# Side-chain changes in a minibinder against an HK97 gp10 family phage protein

The target is an HK97 gp10 family phage protein from Thermomonosporaceae.

Target sequence: MAQRVEIAGWDRLLRRLNDLPEDIHEGAVKAITDAANDVRDETRDTVRVDTGRARDGTVARINAARLRAEVGWFDPDLYYMKFQEFGTEEITANPALTLAAQRERRRFAQRLSADVRAALEGRL

Starting binder: MTKEELFEKLEKLIKKAYKKLEAENKDPFPPYFYDPKNKKPVKGPPGVRFDAEKIFKKVAKLQ

In silico complex, binder last:
Amino acid sequence: MAQRVEIAGWDRLLRRLNDLPEDIHEGAVKAITDAANDVRDETRDTVRVDTGRARDGTVARINAARLRAEVGWFDPDLYYMKFQEFGTEEITANPALTLAAQRERRRFAQRLSADVRAALEGRL
Amino acid sequence: MTKEELFEKLEKLIKKAYKKLEAENKDPFPPYFYDPKNKKPVKGPPGVRFDAEKIFKKVAKLQ
Repeated sequence: MAQRVEIAGWDRLLRRLNDLPEDIHEGAVKAITDAANDVRDETRDTVRVDTGRARDGTVARINAARLRAEVGWFDPDLYYMKFQEFGTEEITANPALTLAAQRERRRFAQRLSADVRAALEGRL
Repeated sequence: MTKEELFEKLEKLIKKAYKKLEAENKDPFPPYFYDPKNKKPVKGPPGVRFDAEKIFKKVAKLQ
């Protein structure tokens, strides 16, 4: 049974989005964490398996305070992964990270909305 | 307004913010290979970034 939200409560919710209330922040953290982990895992499944360094070196870094995440190859010894992603005259491209990120890019707004809703509703 | 109407409106605002950021070249999903501060490719290993804070800042401006 749906419960109505007061009009004044709605206006306060919209204004508070500037301040990112704790529940909204918590939902956003979950969304970027899940997105980053999915991109990392999909990338690991797609990279060429030689010594396993490319797969094991695919990492996700989460900054919850800034609502940011990064996925990629941050080890300087893995600098060659850009050539694997984009290809060269001698290397056929294997854009594992690029494609995984593009898939998440298409669905991230929905993921963010769903996780924020879940946090606001008290985690169901 | 019901809870469902509230969350539908919030979802629409988030999606609208994301689209506007892309149209303004303020992509919340920039490729890590590009340094937006210096507007050139980043040297070193490739990566991607997700920035949800940028989305919420845009949502606030759309109100």

Every structure and every effect on binding described here comes from computation rather than from experiment.

## Step 1. E11Q/E53Y

The binder mutations E11Q/E53Y rank about level with the starting sequence, which remains the working design. In the first helix, Q11 keeps the contact with target S113 and adds a hydrogen bond to target Q110. In the second, Y53 rests against target L67, as the glutamate does. The extra bond and the ring together bring no net predicted gain.

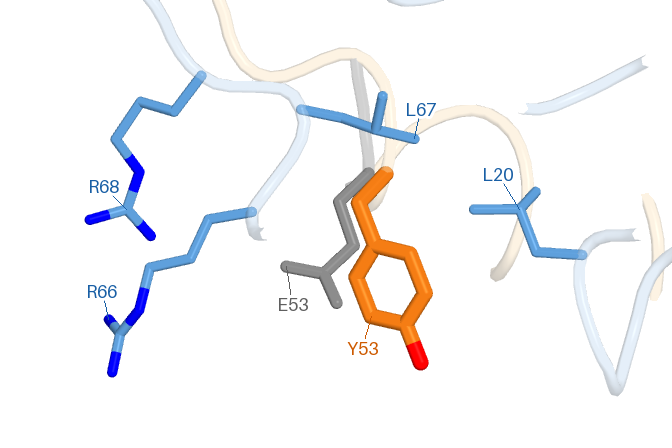
E53Y is shown with the old side chain in gray, the new one in orange and target L20, R66, L67 and R68 in blue. The close-ups each come from a single predicted structure, whose polar contacts are dashed; the text counts only contacts that most of the models share.

## Step 2. D27K/F29Q

D27K/F29Q comes out far behind in the prediction. In the working design's loop, D27 forms a salt bridge with target R105, while F29 lies against target E104, R105 and F108. The variant cannot be placed reliably, so its contacts are unknown. Putting a positive charge near the arginine is a plausible cause, though inseparable here from the change at position 29.

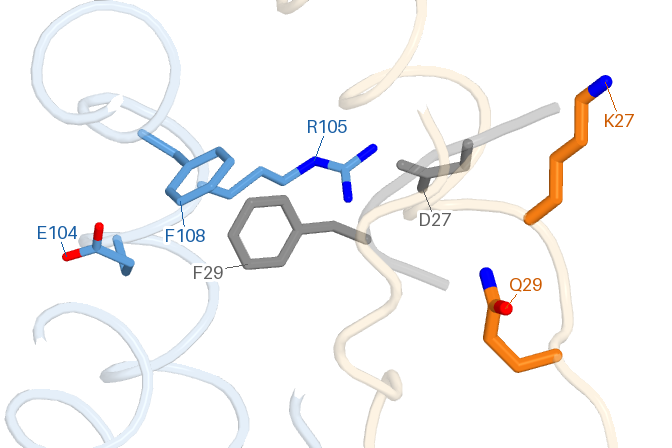
D27K/F29Q is superimposed on the earlier pose, beside target E104, R105 and F108.

## Step 3. P31V/F56L

P31V/F56L ranks higher and becomes the working design. Position 31, in the binder's first strand, has no lasting contact with the target before or after. In the second helix, L56 retains the phenylalanine's contacts with target L20 and L112 but gives up target I24 and A28. These contacts do not explain the gain.

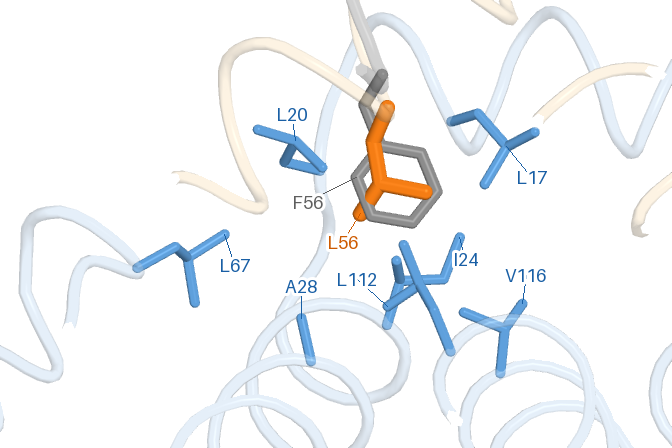
F56L is shown among target L20, I24, A28 and L112.

## Step 4. F7I/F29N

F7I/F29N comes out far ahead in the prediction and is carried forward. In the first helix, I7 stays against target R117, exchanges target L124 for L120 and loses a backbone hydrogen bond to target S113. In the loop, N29 still meets target F108, and its backbone now hydrogen-bonds to target R105. The binder shifts, and its E11 gains a salt bridge with target R117. The smaller side chains may permit better seating, but neither can be credited alone.

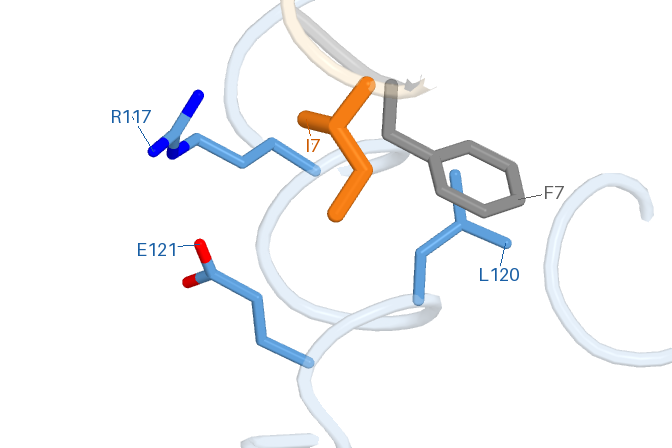
F7I appears near target R117, L120 and E121, with the old binder superimposed on the new pose.

## Step 5. L10S/Y18E

With L10S/Y18E, the binder ranks far lower. In the first helix, L10 only grazes target I24, V116 and L120, while S10 meets target W10. E18 stays against target A109 but lacks the tyrosine's hydrogen bond to the backbone of target R105. Losing that bond and making the helix face more polar may both contribute.

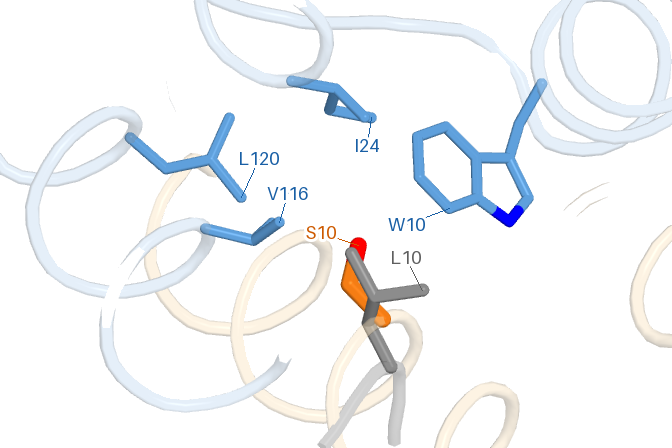
L10S is shown with target W10, I24, V116 and L120.

## Step 6. I55L/L56M

I55L/L56M, in the second helix, falls far behind in the prediction. L55 touches target F108 and L112 just as the isoleucine does, whereas M56 leaves target I24 and only brushes target L14 and L112. Farther away, binder P45 and P46 lose target M81 and F86, respectively. Both mutations preserve hydrophobicity, which suggests that shape matters here.

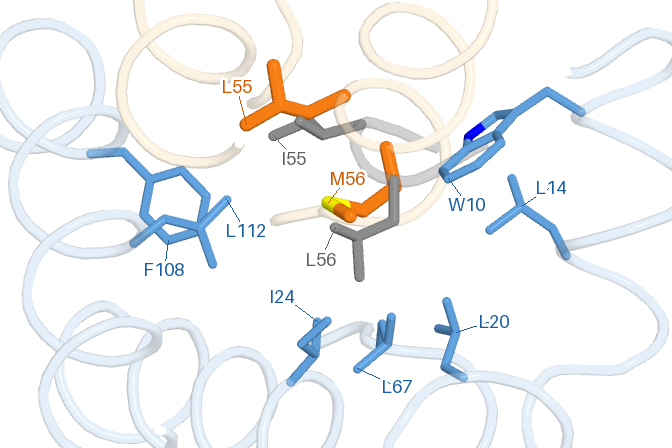
I55L/L56M is shown amid target L14, I24, F108 and L112.

## Step 7. L10W/N29Y

L10W/N29Y ranks far lower than the working design. W10 makes fuller contact than leucine, reaching target W10, I24 and L120. Y29 lies against target R105 and F108 but lacks the backbone hydrogen bond of N29. The binder moves, and its E4 loses the salt bridge to target R117, so the added bulk may disturb the wider fit.

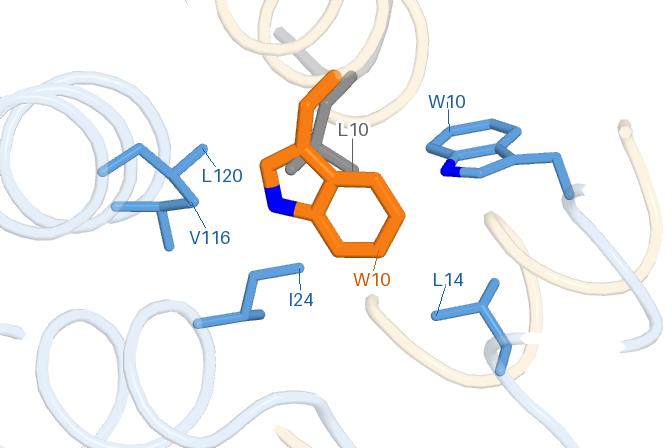
The binder's L10W is shown beside target W10, I24 and L120.

## Step 8. E22Y/F50I

E22Y/F50I leaves the ranking about unchanged and is not kept. In the first helix, Y22 turns a marginal contact with target R105 into packing and a hydrogen bond. In the second strand, I50 preserves backbone pairing with target A69 and contact with target I32, A35, A36 and F108, but no longer reaches target V39 or E104. Each change may be tolerated, or a gain may offset a loss.

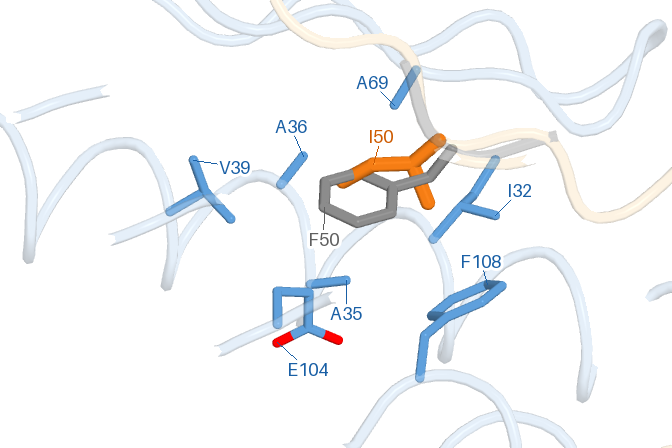
F50I is shown with target I32, A35, A36, V39 and F108.

## Step 9. P46V/L56I

The prediction puts P46V/L56I far behind. In the second strand, P46 nestles among target W73, E85, F86 and L97. Valine gains a backbone hydrogen bond with target W73, but its packing is limited to target W73 and K82. I56 trades target I24 for L20. The new bond apparently fails to compensate for the altered fit at one or both sites.

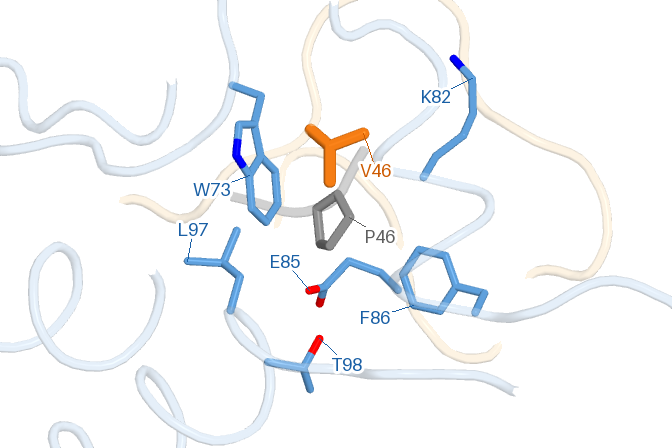
P46V is shown among target W73, K82, E85, F86 and L97.

## Step 10. E53D/L56F

E53D/L56F ranks about the same, and the working design stands. The shorter D53 only skims target R66 and L67, while the restored F56 extends beyond target I24 to target L20, A28, L67 and L112. Broader contact brings no net gain in this pairing, which also cautions against crediting step 3 to leucine alone.

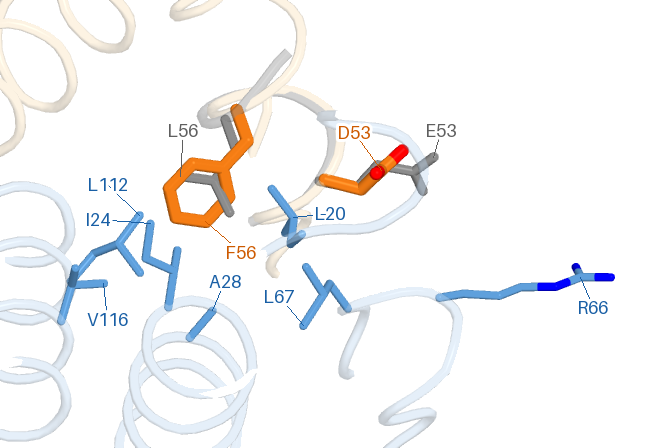
E53D/L56F appears with target L20, I24, A28, R66, L67 and L112.

## Step 11. L6I/I7Y

L6I/I7Y, in the first helix, ranks lower. Both positions keep their partners, with I6 adding target G9 and Y7 adding target E121. However, the binder repositions, its E11 losing the salt bridge to target R117 and its Y18 the hydrogen bond to target R105. As step 4 also suggests, a ring at position 7 may seat this helix less well.

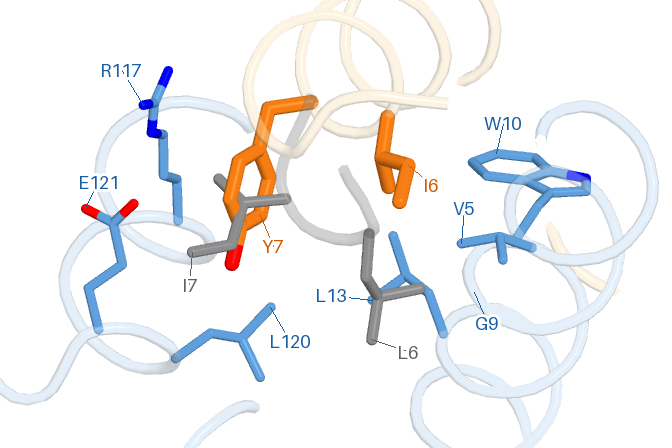
L6I/I7Y is shown near target G9, W10, R117, L120 and E121.

## Step 12. E8K/E11D

E8K/E11D comes out roughly even and is not adopted. In the first helix, E8 hardly reaches target R117, and K8 finds no consistent partner. D11 hydrogen-bonds to target S113 but drops the salt bridge to target R117, as does binder E4. These charge pairs therefore seem dispensable, at least in this combination.

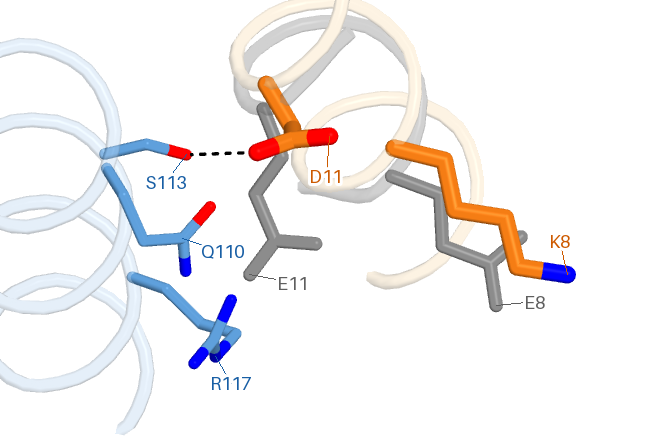
E8K/E11D is shown alongside target Q110, S113 and R117.

## Step 13. P46D/A52F

P46D/A52F ranks far lower, and no dependable binding mode emerges. In the working design, P46 sits among hydrophobic residues and target E85, an unpromising setting for aspartate. A52, in the second helix, makes a backbone hydrogen bond with target L67 and touches target L112, probably leaving little room for a ring. Either mutation could be responsible.

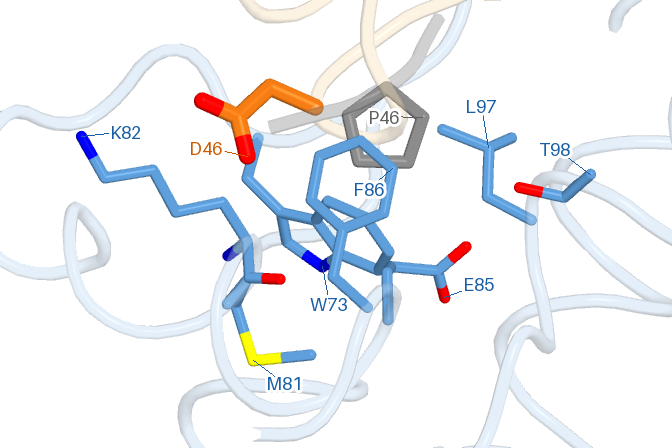
P46D is shown with target W73, E85, F86 and L97.

## Step 14. Y18M/D27K

Y18M/D27K comes out far behind in the prediction. M18 meets target F108 instead of A109 and has no hydroxyl to bond with the backbone of target R105. K27 forfeits the salt bridge to that same arginine and finds no stable replacement, and the pose changes. Together with steps 2 and 5, this points to target R105 as an anchor.

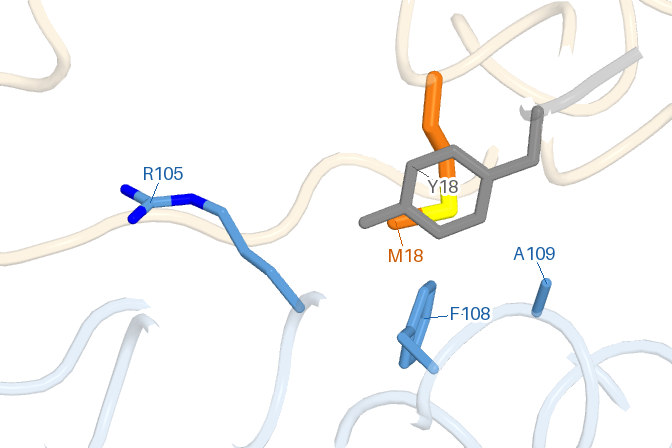
Y18M is shown beside target R105, F108 and A109.

## Step 15. I7V/A52T

With I7V/A52T, the design ranks far lower. V7 keeps target R117 but loses L120. T52 retains the alanine's contacts and adds packing against target L67 and F108. The binder shifts, and its Y18 and N29 lose their hydrogen bonds to target R105. Shorter reach at position 7 or crowding at position 52 could account for this.

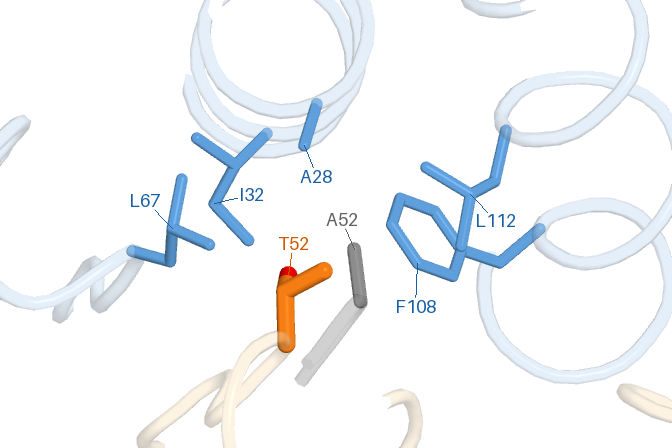
A52T is shown among target A28, I32, L67, F108 and L112.

## Step 16. I14K/Y32K

I14K/Y32K lands far behind in the prediction, with no trustworthy placement on the target. In the working design, I14 of the first helix presses against target L112 and V116, whereas Y32 of the first strand only grazes target E70. A charge in the hydrophobic contact at position 14 seems the likelier cause, although it is not tested alone.

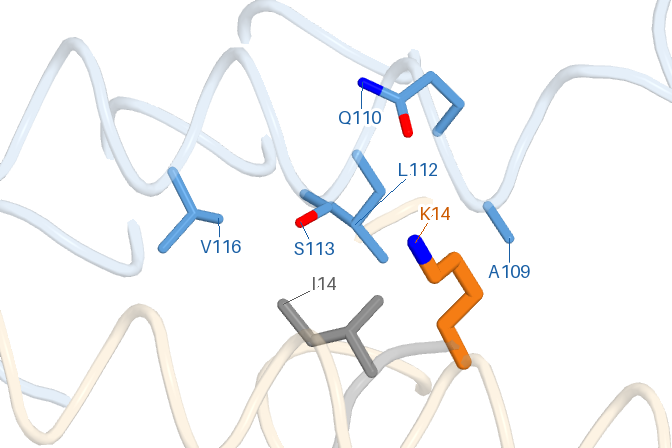
I14K is superimposed on the earlier pose, near target A109, L112, S113 and V116.

## Step 17. I14V/Y18T

I14V/Y18T ranks far lower. V14 meets target A109 in place of L112 and V116, and T18 holds no persistent contact, losing the tyrosine's bond to target R105. The binder settles differently, perhaps because the shorter side chains cannot hold the first helix in position.

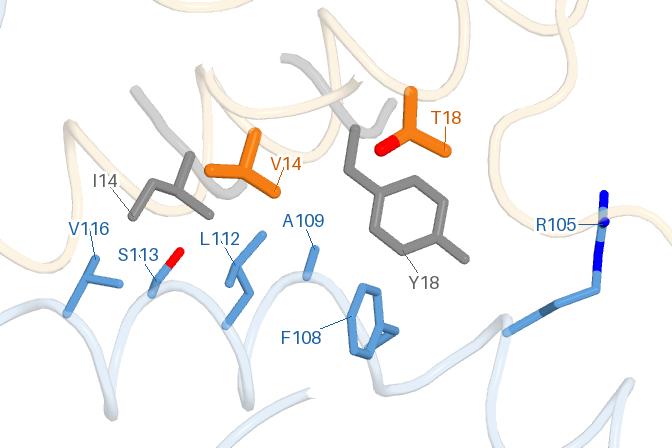
I14V/Y18T is shown with target R105, A109, L112 and V116.

## The resulting design and what the predictions favor

The best design overall is that of step 4, which carries F7I/F29N/P31V/F56L. It ranks far higher than the start, and its interface is predicted with confidence.

Final binder: MTKEELIEKLEKLIKKAYKKLEAENKDPNPVYFYDPKNKKPVKGPPGVRFDAEKILKKVAKLQ

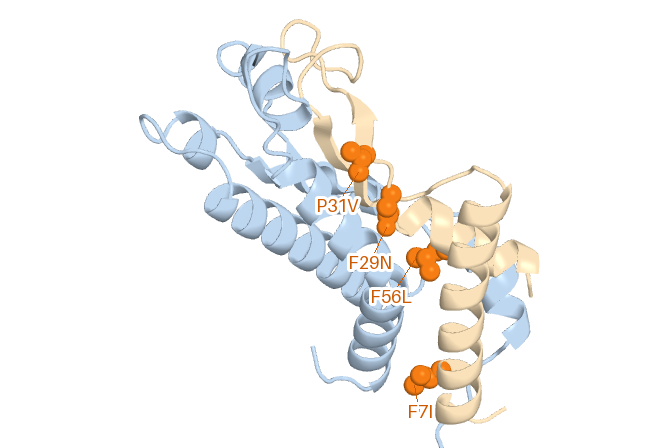
The whole final complex has the target in pale blue, the binder in pale orange and the side chains of F7I/F29N/P31V/F56L as orange spheres.

Because the mutations come in pairs, preferences at single positions remain inferences. Along the binder's first helix, the predictions favor medium-sized aliphatic side chains: I7 against target R117 and L120, leucine at position 10, and I14 against target L112 and V116. They also favor holding target R105 through a tyrosine hydroxyl at binder position 18, an acid at position 27 and the backbone of N29.

The binder's second strand pairs with the backbone of target A69 and V71. Here the predictions favor proline at position 46, beside target W73 and F86, and a hydrophobic residue at position 50, where phenylalanine or isoleucine appears acceptable. In the second helix they favor a small A52, I55 against target F108 and L112, and leucine or phenylalanine at position 56. Binder positions 8, 11, 22 and 53 appear more permissive.

The predictions disfavor designs with lysine at position 27, charge at positions 14 or 46, added bulk at positions 7, 10 or 52, or any tested replacement of Y18. Even conservative hydrophobic exchanges can rank far lower, and new local contacts offer little when the binder loses its hold elsewhere.